# A nanobody against the small subunit of a nitrite reductase

The surface this nanobody covers is made mostly of loops, with prolines, small aliphatic side chains, exposed backbone and some acidic character. It belongs to the small subunit of an NAD(P)H-binding nitrite reductase from Actinomycetes, and the sequence used may be just one domain of that protein.

Target: MTTSTPPIPTTPTQAGPDIEPAWTAVCRYEELAPERGVAALVGGTQVALFRAYDGRLYAIGNQDPFTGAWVLSRGIVGTRGPRPTVASPLHKQVFDLGTGECLDEEGVAVPVYEIRERAGTVEVKVA

Starting nanobody: QVQLVESGGGLVQAGGSLTLSCVASGRTSSIKTMGWFRQAPGKEREFVAAILLAGGTTNYADSVKGRFTISRDDAKNTVYLQMNSLKPEETAVYYCAAYEGWFIKLRADRADYWGQGTQVTVSS

This is the structural model for those sequences.
């Protein structure tokens, strides 16, 4: 085999951003402690993962939009009414884990990522 | 330091479709949110759609919900607006806006950058 100029990779239909992004395995479900966040790097994106007491999983961007610090995984998990929340560890801004909306400043929201459990493995889709 | 260039506008019959593109260039790493506004003659600029440049969160004006779809291609620094089932009252100049903050309810007076606009004309 002689060397050849590699072709520019073409995006497969299933891997394209407008078709179906890939799920990335991140950790075992049992490794997530209830009411504690974990930071994970998923395809270059820093994601905060949370397991609520009812077993539901949440994934949001880890960057606090008010300070720029990458800290939301270290926030205090709680609820505000029926809403699962995390409060930034630096001060007091509270975010809805399901929607990413800041409950203390209208119109501010952090990214929300899809997350699931499959056969004991936690998977996240960032793209 | 960020430039936004819209394209894809034009003349279309009522009920037809158009896809608008907005390409961002320059120091784009600071941009967190992009969206579309439109301005009909004699009217104020109004919100159409927003997308966070991370995750999957979008927001739409009620008048376009279900007919318009905002999307992005991060590799091209491009945001798209797919407009289906167009109505004559949607004739306007469409403007791309960019924000250095994570906002999903966009205000025109808080946009950090604007494109020059692209004309969309929907004939009956």

Nothing here is measured: the structures and the effects on binding are a prediction model's guesses, presumably reasonable ones. Numbering runs sequentially along each chain and follows no antibody scheme.

At the start, the binder's CDR3 runs from Trp102 to Lys105 alongside target residues Glu106 to Pro111, while CDR2 sets Leu52 and Ala54 against the same stretch. Each design makes one change to the baseline, meaning the best design so far.

## CDR2 beside the target's Ala109 and Pro111

G55S puts a small polar side chain on the binder's Gly55, which only grazes the target's Pro111, Val112 and Tyr113. The design comes out far behind in the prediction, and the model cannot place it on the target with confidence. Such faint contacts do not explain the loss. Glycine may be needed for a backbone conformation that other residues adopt poorly, or there may be no room for a side chain.

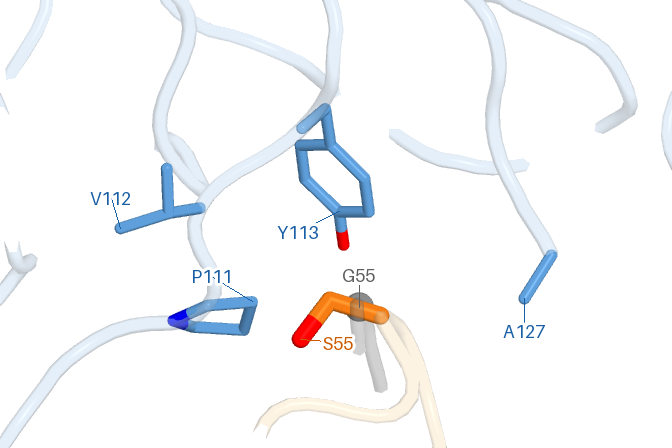
G55S near the target's Pro111, Val112 and Tyr113, with the old side chain in gray, the new one in orange and target residues in blue. Here and below, any dashes link polar atoms that lie close in one sampled model; the description keeps to bonds found in a majority of the models.

L52K replaces the binder's Leu52, which rests against the target's Ala109. The modelled interface deteriorates sharply, leaving no reliable placement. Alanine offers only a methyl group, so a lysine here would probably bring a charge into a nonpolar contact with nothing to compensate it.

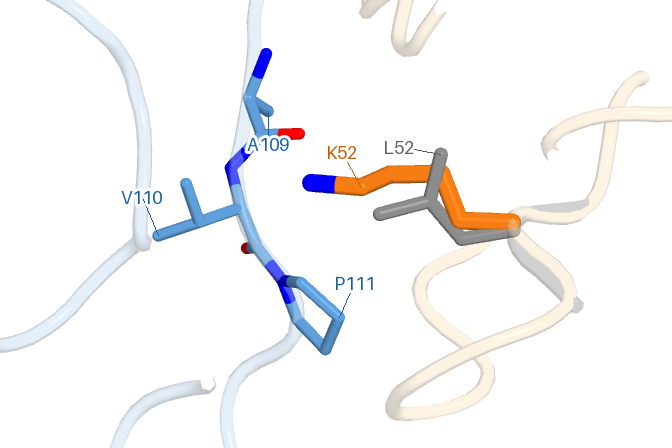
L52K laid onto the earlier design's pose, beside the target's Ala109, Val110 and Pro111.

## CDR3 along the target's Glu106 to Pro111

The binder's Ile104 makes a backbone hydrogen bond with the target's Gly107 and leans on Ala109. With I104P, the design falls far behind in the prediction and its position becomes uncertain. Proline has no amide hydrogen and restricts the backbone, either of which could disrupt the pairing with Gly107.

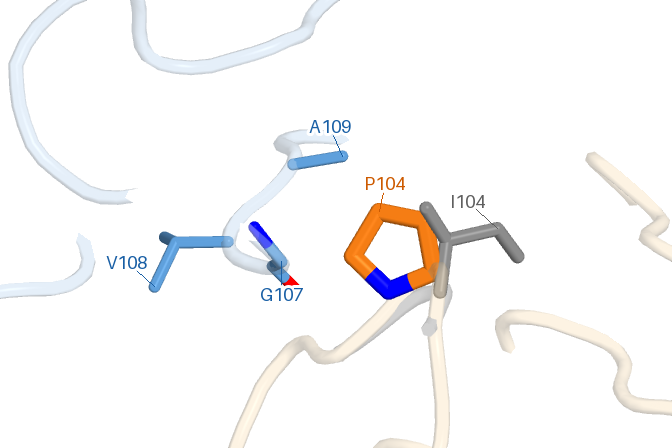
I104P laid onto the earlier design's pose, next to the target's Gly107, Val108 and Ala109.

F103Y adds a hydroxyl to the binder's Phe103, whose ring lies against the target's Val108. The modelled interface improves, and Tyr103 joins the baseline. The ring still covers Val108 and no new contact appears, so the contacts leave the gain unexplained. Possibly a polar tip is more comfortable where the ring faces solvent.

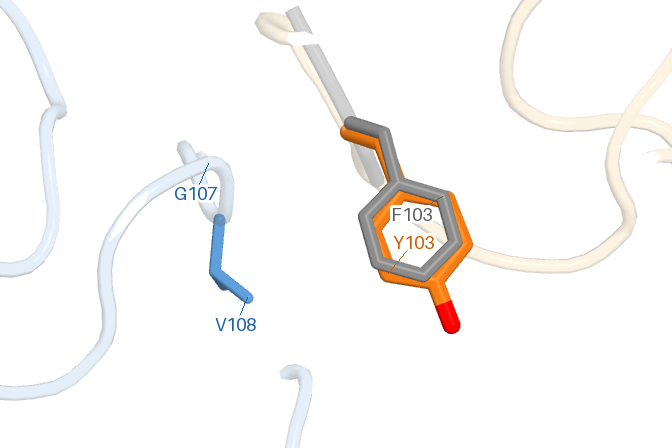
F103Y with the target's Gly107 and Val108.

Y103E swaps that new ring over the target's Val108 for a carboxylate. This design comes out well behind in the prediction, with no trustworthy binding arrangement. Glutamate offers little nonpolar surface to a valine, and its charge may be unwelcome near the target's Glu106.

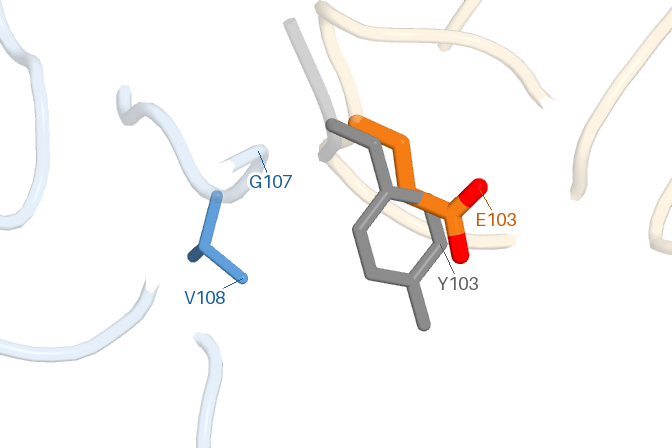
Y103E alongside the target's Gly107 and Val108.

Next comes K105Y. The binder's Lys105 lies against the target's Glu106 and Gly107 and forms a salt bridge with the glutamate. The modelled interface deteriorates badly. Tyr105 merely brushes Gly107, the salt bridge is gone, and over in CDR2, Leu52 loses touch with the target's Ala109. That distant loss suggests that the bulky ring shifts the way the binder sits, beyond simply removing a charge.

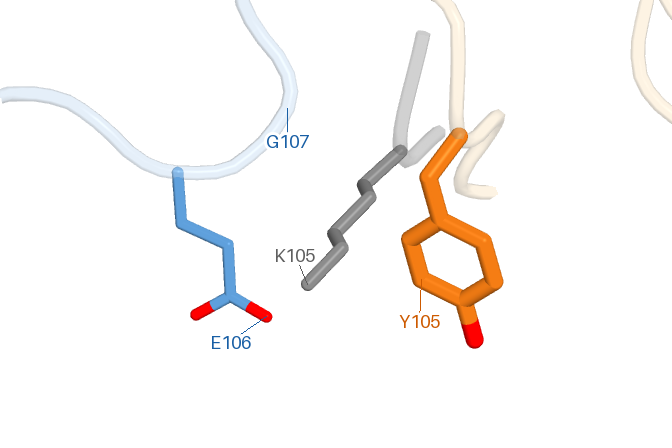
K105Y with the target's Glu106 and Gly107.

K105Q replaces the same lysine, the partner of the target's Glu106, with a flexible neutral side chain. The design comes out behind in the prediction, though less severely than with tyrosine. Gln105 stays against Glu106 and Gly107 and gains a backbone hydrogen bond to Gly107, but it cannot form the salt bridge. In this baseline, the charge pair seems to be worth more than what glutamine offers in exchange.

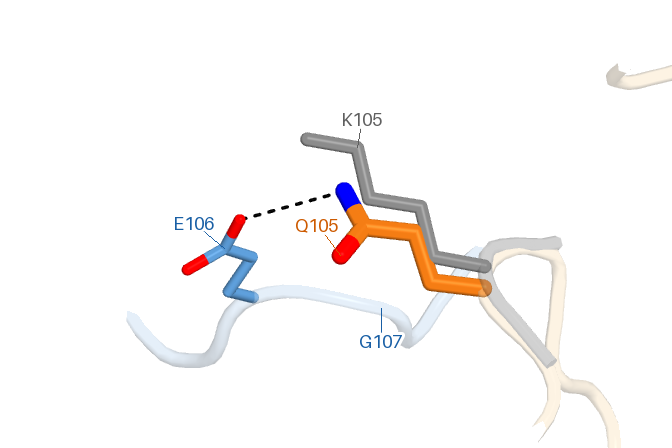
K105Q beside the target's Glu106 and Gly107.

I104L exchanges the binder's Ile104, with its hydrogen bond to the target's Gly107 and its contact with Ala109, for an isomer. The modelled interface deteriorates. Leu104 keeps both interactions, yet the binder's Leu52 no longer reaches Ala109. Since positions 52 and 104 share this alanine, moving the branch point of one side chain may displace the other. Isoleucine's beta branching may also suit the backbone pairing better.

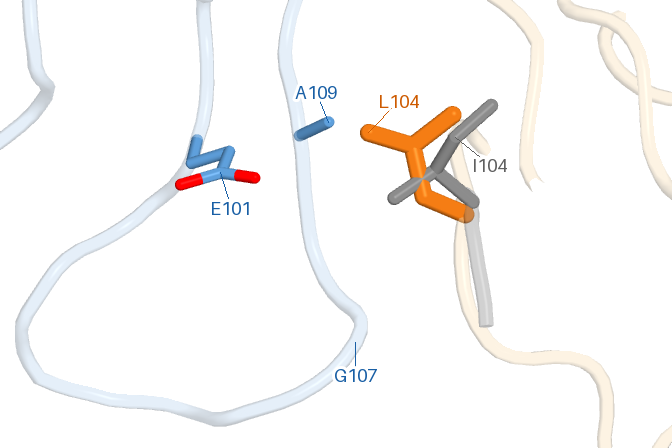
I104L with the target's Glu101, Gly107 and Ala109.

The binder's Trp102 contacts the target's Pro65 and Pro111, and its backbone hydrogen-bonds to Ala109. W102I keeps the position hydrophobic but makes it smaller. The result is far behind in the prediction, and the model settles on no dependable complex. Aromatic faces stack well against proline rings, and isoleucine is probably too short to bridge these two stretches of the target as the indole does.

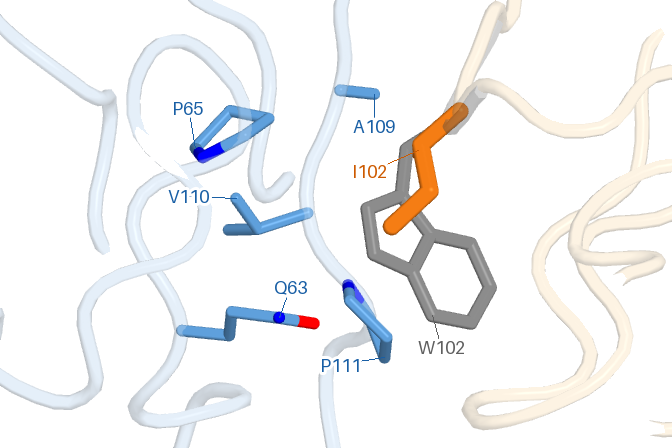
W102I laid onto the earlier design's pose, among target residues including Pro65, Ala109 and Pro111.

## The nonpolar contacts at Pro111, Val108 and Ala109

A54W enlarges the binder's Ala54, whose methyl group meets the target's Pro111. The modelled interface deteriorates greatly, and the binder's placement is no longer credible. A proline nearby is evidently not enough to make a site suitable for tryptophan. The likely problem is space, since CDR2 already sits close enough for alanine to reach the target.

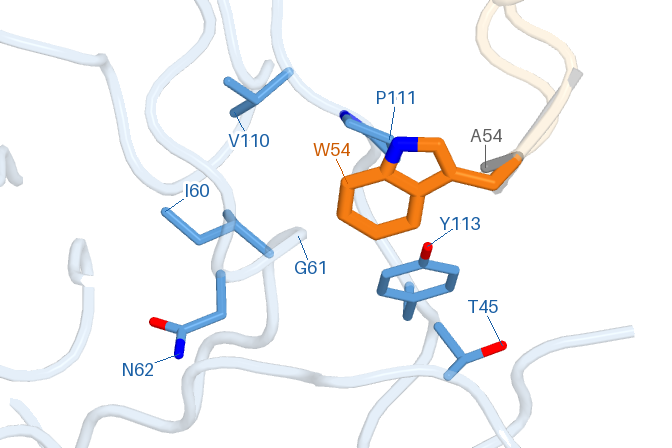
A54W laid onto the earlier design's pose, near target residues including Ile60, Pro111 and Tyr113.

Y103T puts a short, neutral side chain where the binder's Tyr103 covers the target's Val108. It comes out far behind in the prediction, without a convincing fit to the target. Charge cannot be blamed this time, and a hydroxyl alone does not substitute for tyrosine. Comparing phenylalanine and tyrosine with glutamate and threonine suggests that the broad aromatic ring is what this position needs.

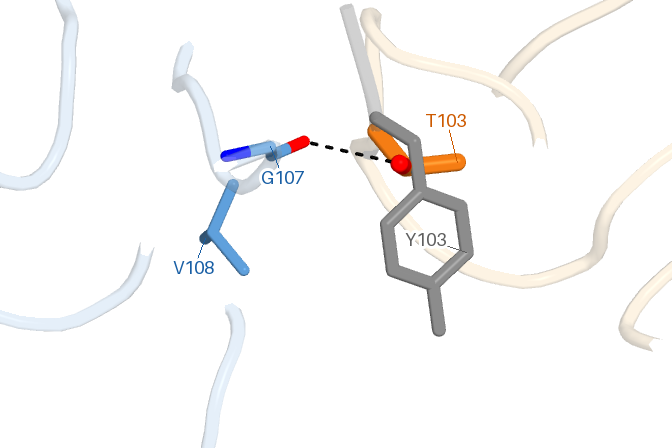
Y103T next to the target's Gly107 and Val108.

L52A trims the binder's Leu52, which touches the target's Ala109, to a methyl group. Again the modelled interface deteriorates steeply, and the model is unsure where the binder belongs. Alanine is nonpolar but probably cannot fill the gap. Together with the lysine result, this points to a need for both hydrophobicity and leucine-like bulk.

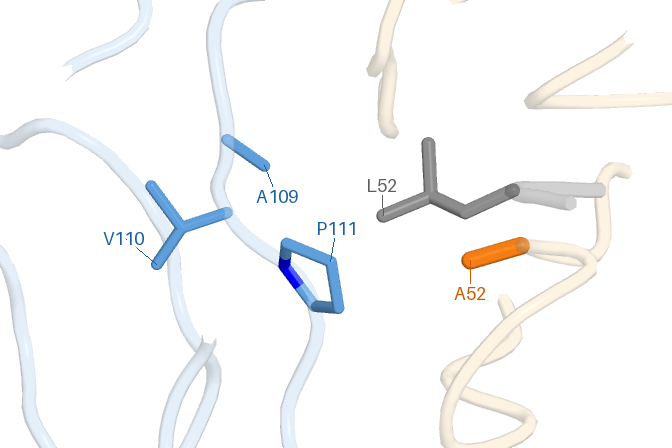
L52A with the target's Ala109, Val110 and Pro111.

## The margins of the interface

G56Y places a large ring on the binder's Gly56, which has only a glancing contact with the target's Val112. The design comes out ahead in the prediction, and Tyr56 is carried forward with Tyr103. The new residue lies against the target's Val112, Tyr113 and Glu114, extending the interface to the start of a strand. The gain probably comes from covering surface that glycine left open.

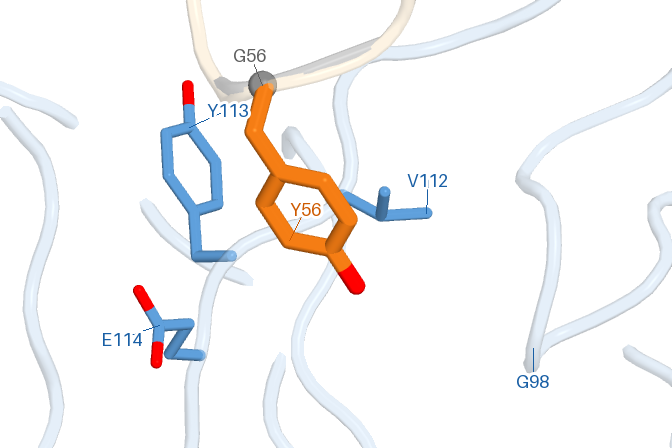
G56Y with the target's Gly98, Val112, Tyr113 and Glu114.

D109E lengthens the binder's Asp109, a CDR3 residue with no consistent contact with the target. The prediction is essentially unchanged, and the baseline keeps aspartate. Glu109 does not engage the target either, as one might expect of a change that preserves charge away from the interface.

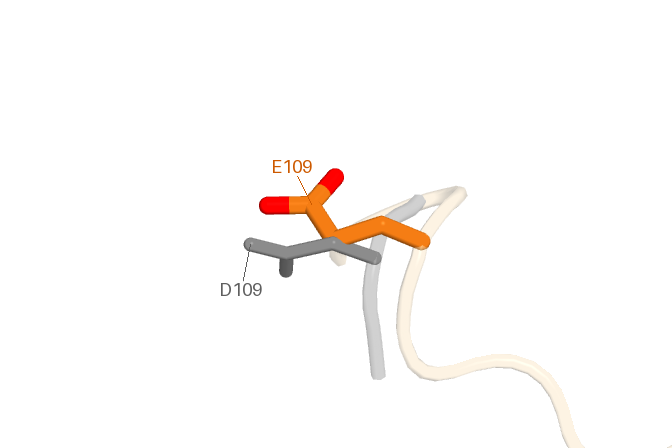
D109E on the binder, with no target residue near enough to be drawn.

The binder's Gly101, just before Trp102, also makes no lasting contact with the target. With G101F, the modelled interface improves, and Phe101 enters the baseline alongside both new tyrosines. Its ring reaches the target's Pro65, Phe66 and Val108. These form a nonpolar patch well suited to phenylalanine, and covering it probably reinforces the neighbouring contacts of the binder's Trp102 and Tyr103.

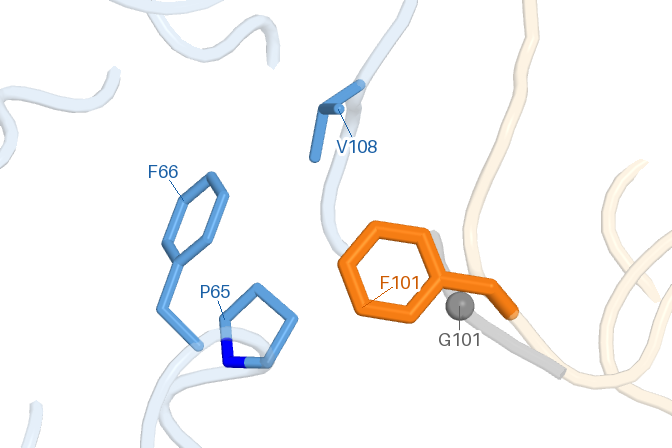
G101F with the target's Pro65, Phe66 and Val108.

K105T revisits the binder's Lys105, which in the present baseline forms its salt bridge with the target's Glu106, touches Gly107 and hydrogen-bonds to that glycine through the backbone. The design comes out about level in the prediction, so lysine stays. Thr105 gives up the salt bridge but keeps both interactions with Gly107. The charge is therefore dispensable in this model. Compact threonine may fit better than glutamine or tyrosine, or the enlarged interface may rely less on the salt bridge. Because the baseline has changed, we cannot separate these explanations.

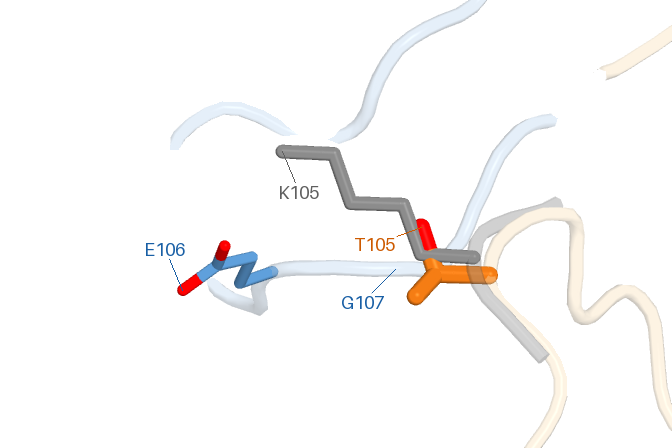
K105T beside the target's Glu106 and Gly107.

G55Y puts a ring on the binder's Gly55, which skims the target's Pro111, Val112 and Tyr113 right next to Tyr56. The modelled interface deteriorates severely, and no well-defined complex emerges. Both serine and tyrosine do poorly here, which suggests that the position needs glycine itself, for backbone geometry or clearance. Neighbouring glycines can thus respond very differently to the same change.

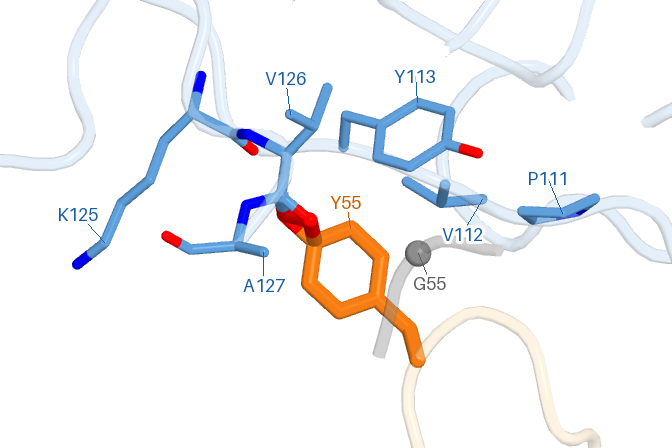
G55Y with target residues including Pro111, Val112, Tyr113 and Lys125.

## The interface as a whole

The best design carries G56Y+G101F+F103Y and comes out far ahead of the starting nanobody in the prediction, with a confidently modelled interface. In this complex, the binder's Tyr56 also makes a backbone hydrogen bond with the target's Val112.

Final nanobody: QVQLVESGGGLVQAGGSLTLSCVASGRTSSIKTMGWFRQAPGKEREFVAAILLAGYTTNYADSVKGRFTISRDDAKNTVYLQMNSLKPEETAVYYCAAYEFWYIKLRADRADYWGQGTQVTVSS

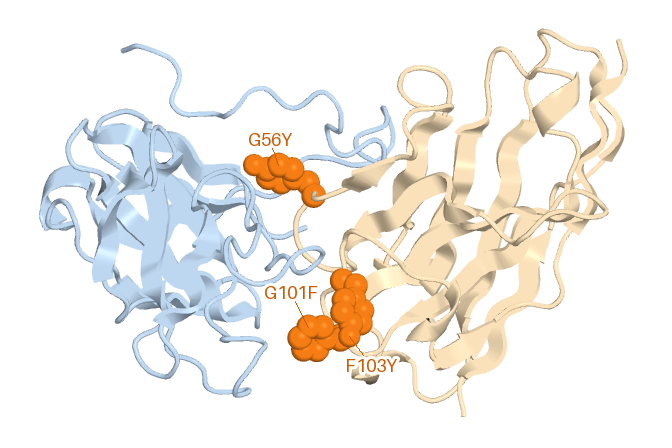
The whole final complex, with the target in pale blue, the binder in pale orange and the side chains that differ from the start as orange spheres.

For this target, the predictions favor a CDR3 that pairs its backbone with the target's Gly107 and Ala109 while laying aromatic rings over the surrounding nonpolar surface. On the binder, that means phenylalanine at 101 for the target's Pro65, Phe66 and Val108, tryptophan at 102 for Pro65 and Pro111, and a ring at 103, preferably tyrosine, for Val108. Binder position 104 does best with isoleucine. Lysine suits 105, opposite the target's Glu106, although threonine does about as well in the enlarged interface.

In CDR2, the predictions favor leucine at 52 against the target's Ala109, a small residue such as alanine at 54 against Pro111, glycine at 55, and tyrosine at 56 along Val112 to Glu114. They argue against shrinking or charging binder positions 52 and 103, trading Trp102 for a smaller aliphatic residue, putting proline or even leucine at 104, placing a bulky ring at 54 or 105, and adding a side chain at 55. Added bulk is expected to help at binder positions 56 and 101, where it can reach uncovered target surface while the existing contacts stay in place.